Student: A tryptophan stands out at this site on Rpo8, a DNA-directed RNA polymerase subunit from Caldisphaera, and the binder facing it is an antibody Fv.

Target: MINIEAEVKEIIQSKLQGAKIVNASNGNTQIYFDLVQDMIKISEKDKIQIVIDENKPENLDIYDFCGHGYLVKPEEESRITILSLWGIIFQFEPPLGLKENTKYYLCLRKI

Starting design: VH: EVQLVESGGGLVQPGGSLRLSCAASGYTISDDAIHWVRQAPGKGLEWIGGIDPEFGYTIFSPKFKGRFTISADTSKNTAYLQMNSLRAEDTAVYYCAREGDYYGFDYWGQGTLVTVSS VL: DIQMTQSPSSLSASVGDRVTITCRASSSKGFSDFHWYQQKPGKAPKLLIYSDSKLESGVPSRFSGSRSGTDFTLTISSLQPEDFATYYCQQSDFLTPLFTFGQGTKVEIK

Predicted structure:
């Protein structure tokens, strides 16, 4: 289980209207993720928690968003973690050490 | 032992609406996504969309977004396809399928026929 | 936006023949898995091969799949009477996302 707590640094409008990208960090990890409608209500300086695990979380009610998916590319090629949850992209730098061909659950909440 | 059973097909007029059901047994639908696929008579397979019943998220082929919606009732172990503004070209057998490993569709229902005709 | 083109559209073969069906994707971004399905008349499709080359449980070892770039091949090493069917490839695109079927290849008895 990977557990990351981070602060929202900025929310960037996409050139494709209606889409946003969240940039968050905690000094060790830089995080970018797609913000889709109704996914989570956040602003700059909010703190967030991201949990990533091969196993489905038992207490889903505490999270604002959960999904499942796969690495887009081997971390050795991209030099970052790129996880796609039915097309919702989460990026982590430096790489988290996730395995290819493995389904991961990712859950996100405001803390 | 996994089974998916579609129901709710039939004859409907153009412009009409119809709701199809996909009843699952032998597993819990909140564990795996459900997809809808159709096949017009003598034609190939066409993906419509899917739902993740645990998290409630849906995805759609751009062709069907807006006219069709997908929902699930985990207490009934059932997924649904709501079809609106039906046209003659929507005549097809409609299948539901379970999303397996690497997004392969590993279990399919027998299909239910929808005929759109005046 | 991704198109899947199967080749050939149909073929005739005899029991014992080696059969090869090719599926070509309109683009390759390395963000997809590919699957093969068998469908007999009046029946639902059946998963044969998933993730390019992995054999689904209960599927005979005479079926195999391979991938080279955007070209995907289903091979039946020695055709059996029960293998006369229509075969579909499918791409599962992780990014869009999109699940696209090829148009099908009908394998008929010669």

What surrounds that tryptophan?

Tutor: Trp86 sits in a target loop, beside strands carrying Phe65, His68 and Tyr70, with Lys56 and Lys103 in other loops. H: and L: mark the binder's heavy and light chains, unprefixed residues are the target's, and numbering is sequential along each chain. All structures and outcomes here come from computation, with nothing measured experimentally.

Student: The first round pairs H:S30L with H:H35A in CDR-H1. What happens?

Tutor: Predicted affinity decreases sharply. H:Ser30 only grazes Lys56, and H:His35 only grazes Trp86, yet the variant has no reliable docked position. Such faint contacts don't explain the loss, and neither substitution can be singled out.

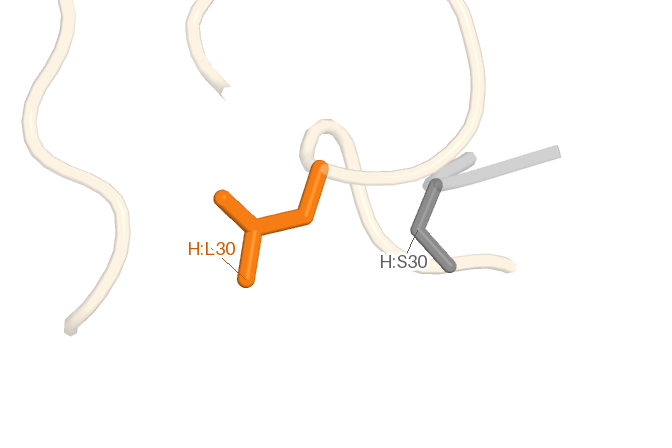
H:S30L, with no target residue near enough to draw; close-ups show old side chains in gray, new ones in orange and target residues in blue. These views use one predicted model apiece and draw its polar contacts as dashes; only those that persist from model to model count as bonds in the text.

Student: What about L:P97F in CDR-L3?

Tutor: It ranks level with the working design, which is still the starting sequence. L:Pro97 rests against Trp86. Phenylalanine keeps that contact and reaches Gly87, but H:Tyr103 loses its packing with Trp86, so gain and loss may cancel.

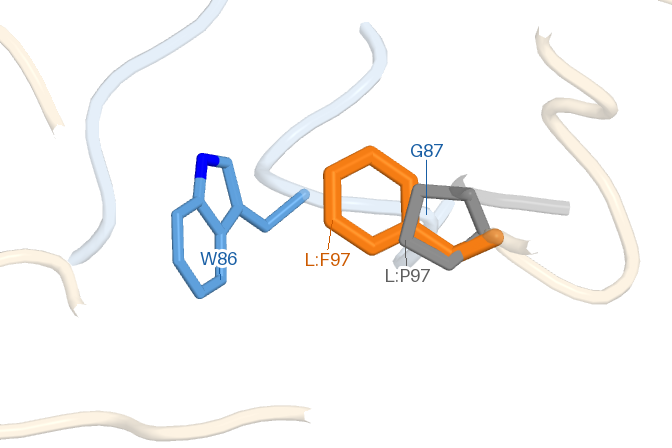
L:P97F beside the target's Trp86 and Gly87.

Student: And H:F55I in CDR-H2 together with L:P97E?

Tutor: That pair scores far below the working design, and no dependable complex emerges. H:Phe55 normally lies across Leu60, Cys66, Gly67 and Tyr105. Isoleucine may cover that surface poorly, and glutamate may bring an unwelcome charge next to Trp86. Either or both could be responsible.

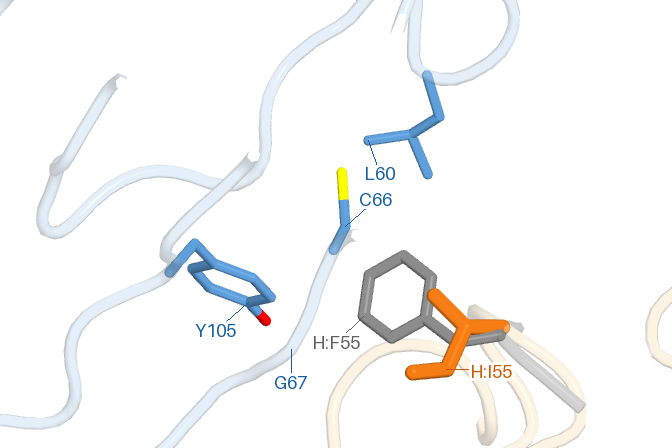
H:F55I with the target's Leu60, Cys66, Gly67 and Tyr105.

Student: How does H:A33I in CDR-H1 fare?

Tutor: It ranks much lower. The methyl group of H:Ala33 sits against Trp86, whereas with isoleucine the antibody cannot be placed with confidence. The likely reading is that a branched side chain needs more room than the tryptophan leaves.

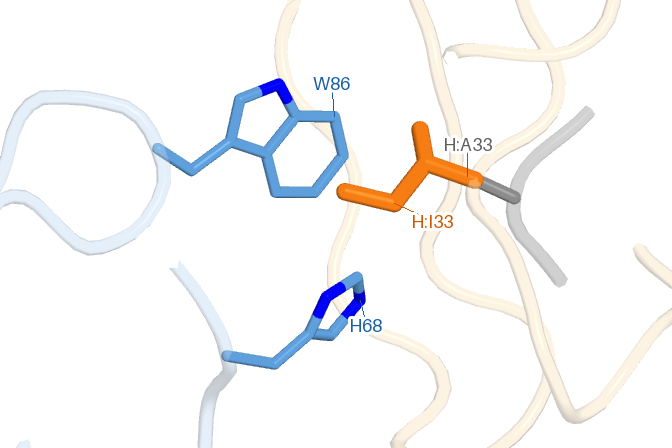
H:A33I near the target's His68 and Trp86.

Student: Next come H:G50A in CDR-H2 and H:D101W in CDR-H3.

Tutor: Predicted affinity is essentially unchanged. H:Gly50 hardly reaches Trp86, while alanine fits against it. H:Asp101 skims Tyr70, while tryptophan leans on Asn101. However, H:Glu99 stops packing with Trp86. The added contacts bring no net benefit, so neither substitution is kept.

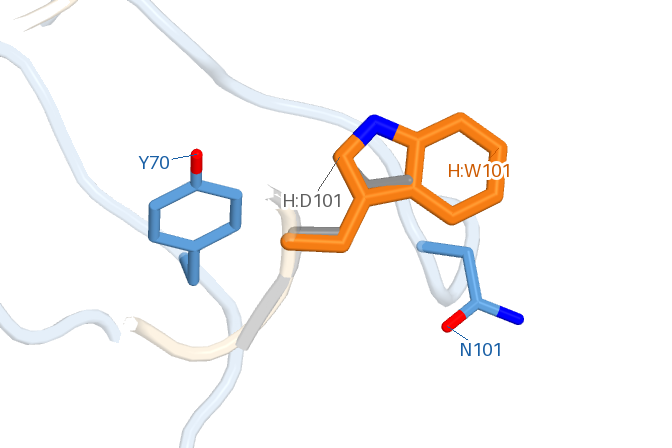
H:D101W with the target's Tyr70 and Asn101, the old binder superimposed on the new pose.

Student: What does L:P97S do?

Tutor: It scores about the same as the working design. Serine retains proline's contact with Trp86 and adds a hydrogen bond to the Gly87 backbone, though H:Glu99 again loses its packing there. This position seems to accept quite different uncharged side chains without rewarding them, and proline stays.

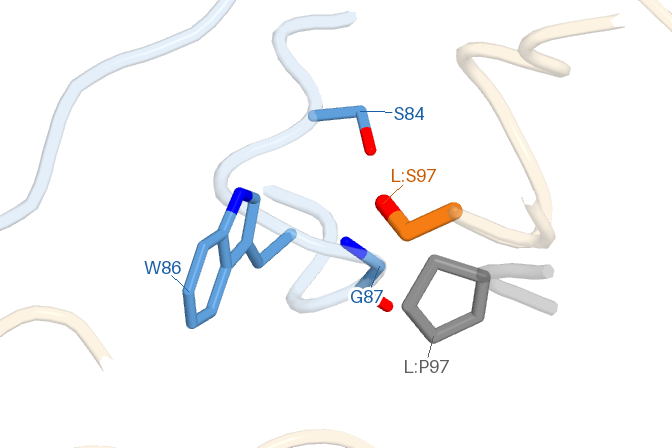
L:P97S among the target's Ser84, Trp86 and Gly87.

Student: And H:I59Y in CDR-H2?

Tutor: There is a large decrease in predicted affinity. H:Ile59 is another side chain lining Trp86, and tyrosine leaves the binding arrangement unresolved. Aromatic rings can stack well, but this longer, rigid one probably doesn't fit the space isoleucine fills.

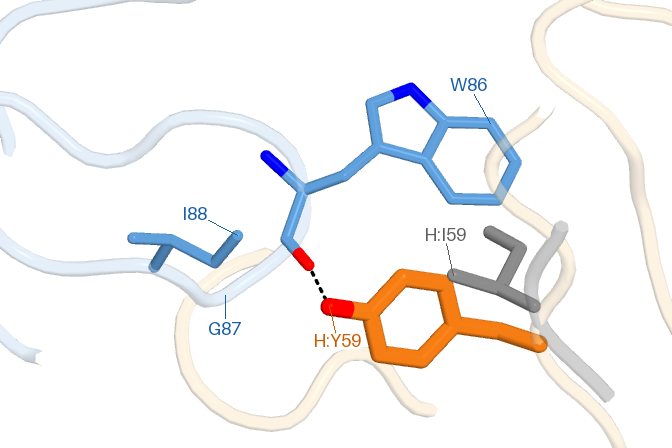
H:I59Y next to the target's Trp86, Gly87 and Ile88.

Student: What happens with H:F55R alone?

Tutor: The variant ranks far lower. The ring that covers Leu60, Cys66, Gly67 and Tyr105 is gone, and no trustworthy pose remains. A flat, nonpolar side chain can lie close over a glycine in a strand, and flexible, charged arginine is presumably a poor substitute.

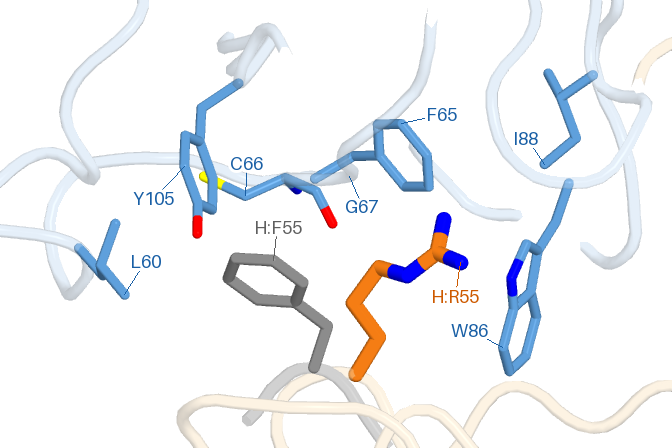
H:F55R facing target residues that include Leu60, Cys66, Gly67 and Tyr105.

Student: How about H:D101T in CDR-H3?

Tutor: Predicted affinity increases, and this becomes the working design. Aspartate only brushes Tyr70, and threonine only brushes Tyr70 and Asn101, so the contacts don't account for the gain. Removing a charge might help, but the earlier pair containing tryptophan also removes it and gains nothing.

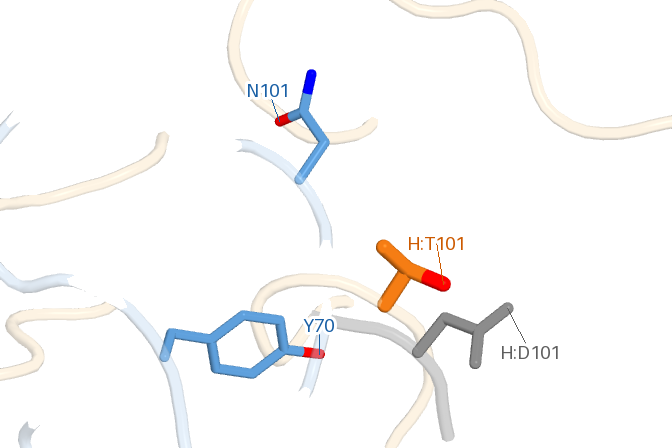
H:D101T near the target's Tyr70 and Asn101.

Student: Then its neighbor changes, with H:Y102M.

Tutor: This scores above the working design and is carried forward. Like tyrosine, methionine packs against Tyr70 and Asn101 and hydrogen-bonds to Tyr70 through its backbone. It gives up tyrosine's bond to the Asn101 backbone. Elsewhere, H:Asp52 gains a hydrogen bond to His68, and H:Asp32 replaces H:Glu99 in a salt bridge with Lys103. The flexible side chain may let the heavy-chain loops settle more favorably.

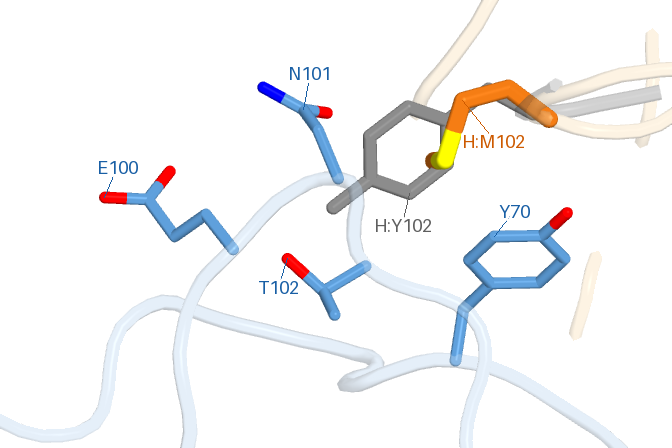
H:Y102M with the target's Tyr70, Glu100, Asn101 and Thr102.

Student: Staying in CDR-H3, what about H:E99V?

Tutor: Predicted affinity decreases steeply. H:Glu99 hydrogen-bonds to His68 and Trp86 and lies against the latter, while valine makes no lasting contact. The pose shifts: H:Asp31 trades Lys56 for Lys103, H:Asp32 loses its salt bridge, and H:Met102 loses its bond to Tyr70. New contacts between H:Glu54 and His68 don't compensate. Glutamate's reach and hydrogen-bonding tip appear to hold the interface in register.

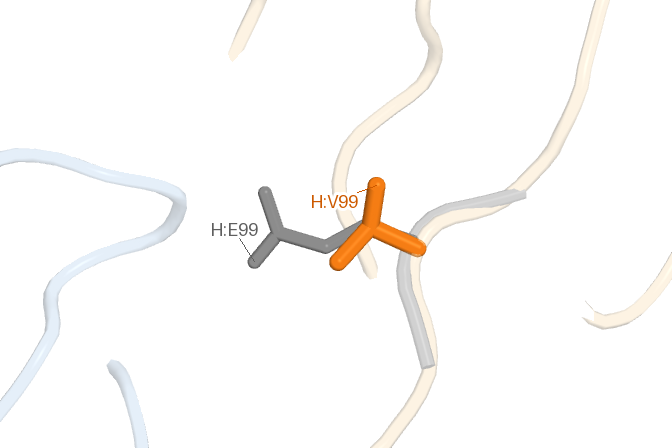
H:E99V, with the old binder superimposed on the new pose and no target residue near enough to draw.

Student: What is the result of H:D31Y in CDR-H1?

Tutor: The ranking barely moves. The salt bridge from H:Asp31 to Lys56 gives way to a backbone hydrogen bond with Lys103, while H:Glu54 picks up contacts with His68 and Tyr105. That salt bridge looks replaceable, but with nothing gained, aspartate remains.

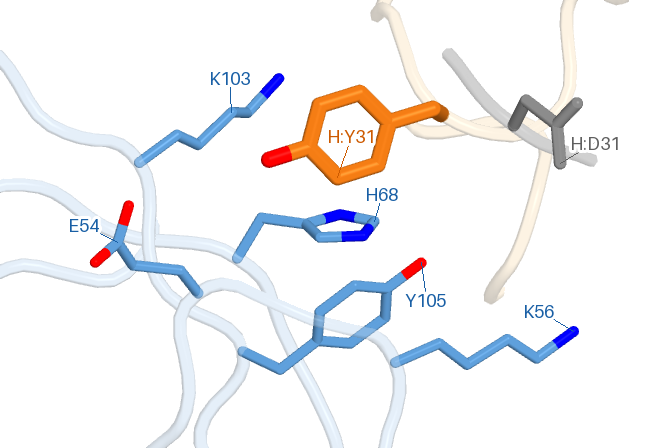
H:D31Y with the target's Glu54, Lys56, His68, Lys103 and Tyr105.

Student: And H:D52N in CDR-H2?

Tutor: It scores below the working design. H:Asp52 hydrogen-bonds to His68 and packs with both His68 and Trp86, whereas asparagine keeps only Trp86. Lys103 also switches from H:Asp32 back to H:Glu99, and H:Phe55 slips off Gly67. Since the two side chains are nearly the same size, the histidine probably prefers a carboxylate to an amide.

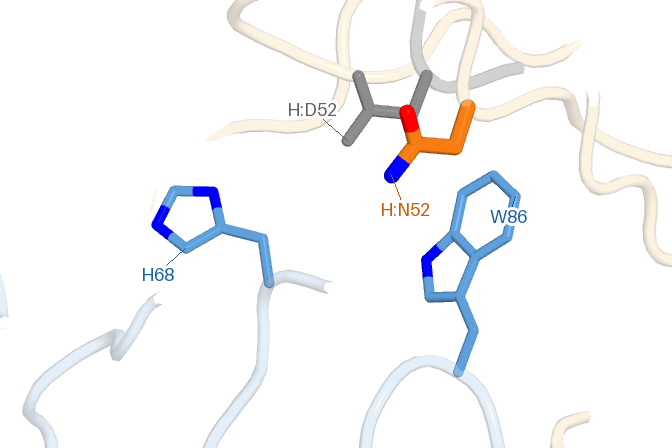
H:D52N beside the target's His68 and Trp86.

Student: What about L:F31Y in CDR-L1 with L:F94L in CDR-L3?

Tutor: The pair ranks higher, and both substitutions enter the working design. L:Phe31 has no persistent contact by this stage, but tyrosine settles against Val72 and Lys73. L:Leu94 preserves the backbone hydrogen bond to Ser84 and adds packing with Val72. In the heavy chain, H:Gly100 gains a backbone bond to Tyr70, and H:Thr101 closes onto Asn101. Better coverage of nonpolar Val72 plausibly helps, though the credit can't be divided.

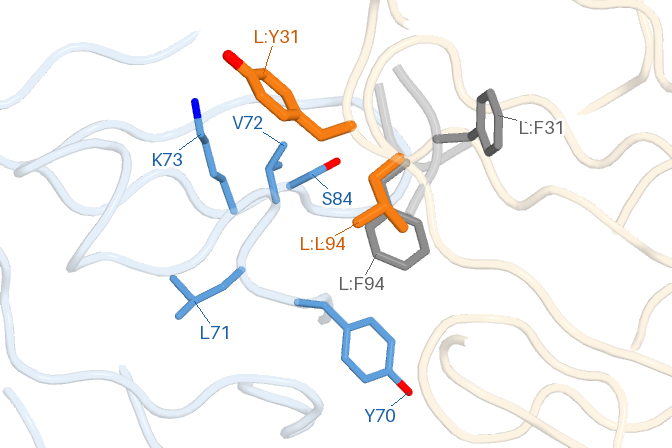
L:F31Y and L:F94L around the target's Tyr70, Leu71, Val72, Lys73 and Ser84.

Student: What if H:M102Y restores the original tyrosine?

Tutor: Predicted affinity decreases. Tyrosine still packs with Tyr70 and Asn101 and regains its bond to the Asn101 backbone, but methionine's backbone bond to Tyr70 is lost. H:Asp52 loses its bond to His68, and Lys103 leaves H:Asp31 and H:Asp32 for H:Glu99. This largely mirrors the earlier swap, supporting the idea that methionine helps through the surrounding network.

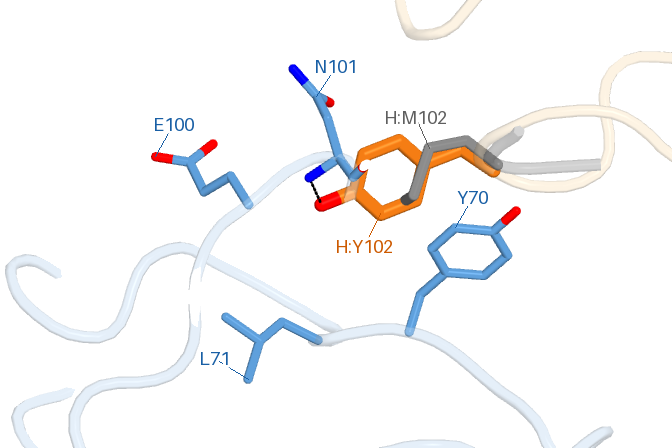
H:M102Y with the target's Tyr70, Leu71, Glu100 and Asn101.

Student: How do H:Y103F in CDR-H3 and L:S51G in CDR-L2 fare together?

Tutor: They rank lower than the working design. Phenylalanine preserves tyrosine's packing with Tyr70 and Trp86, and glycine gives up only a glancing contact with Asn101. Yet H:Gly100 and H:Met102 lose their backbone bonds to Tyr70, and the methionine no longer packs there. Either missing hydroxyl might help support CDR-H3, and this round can't say which.

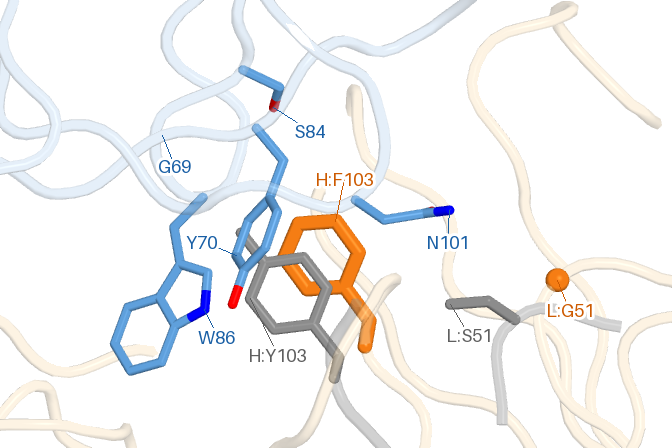
H:Y103F and L:S51G near the target's Gly69, Tyr70, Ser84, Trp86 and Asn101.

Student: And H:Y103D by itself?

Tutor: It scores far below the working design. H:Tyr103 spans Tyr70 and Trp86, but aspartate reaches only Tyr70. H:Met102 loses its bond to Tyr70, H:Thr101 its packing with Asn101, and H:Asp31 its bond to Lys103. A short, charged side chain seems unable to fill the space between the target's aromatic rings.

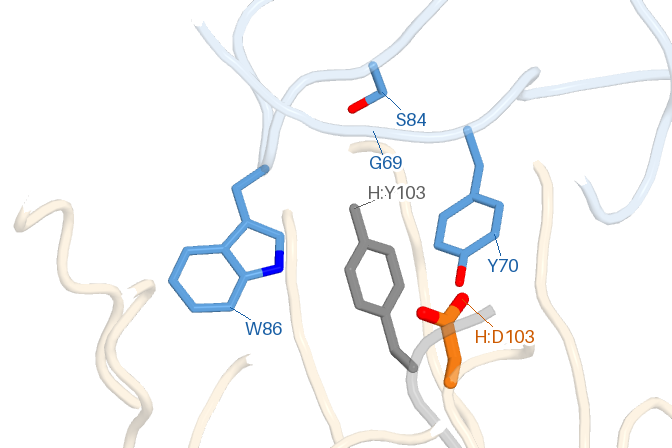
H:Y103D with the target's Gly69, Tyr70, Ser84 and Trp86.

Student: Which design comes out best overall?

Tutor: The one carrying H:D101T, H:Y102M, L:F31Y and L:F94L. It ranks far higher than the start and has a confidently predicted interface, although whether it really binds is unknown.

Final design: VH: EVQLVESGGGLVQPGGSLRLSCAASGYTISDDAIHWVRQAPGKGLEWIGGIDPEFGYTIFSPKFKGRFTISADTSKNTAYLQMNSLRAEDTAVYYCAREGTMYGFDYWGQGTLVTVSS VL: DIQMTQSPSSLSASVGDRVTITCRASSSKGYSDFHWYQQKPGKAPKLLIYSDSKLESGVPSRFSGSRSGTDFTLTISSLQPEDFATYYCQQSDLLTPLFTFGQGTKVEIK

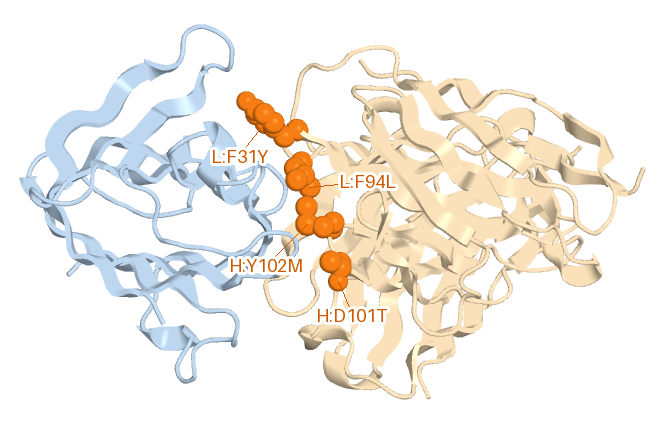
The whole final complex, with the target in pale blue, the binder in pale orange and side chains that differ from the start as orange spheres.

Student: So what does this target want from a binder?

Tutor: The predictions favor a close fit around Trp86, with small H:Ala33, aliphatic H:Ile59 and an aromatic ring at H:103 that also meets Tyr70. They favor carboxylates at H:52 and H:99 for hydrogen bonding to His68, and phenylalanine at H:55 over Cys66, Gly67 and Tyr105. Along Tyr70 and Asn101, they prefer threonine at H:101 and flexible methionine at H:102, with the CDR-H3 backbone bonded to Tyr70 and H:Asp32 paired with Lys103. Around Val72, they favor L:Tyr31 and L:Leu94 as a pair.

L:97 and H:31 appear more forgiving. What the predictions argue against is extra bulk at H:33 or H:59, replacing the ring at H:55 or H:103 with a charged side chain, and removing the carboxylate at H:52 or H:99.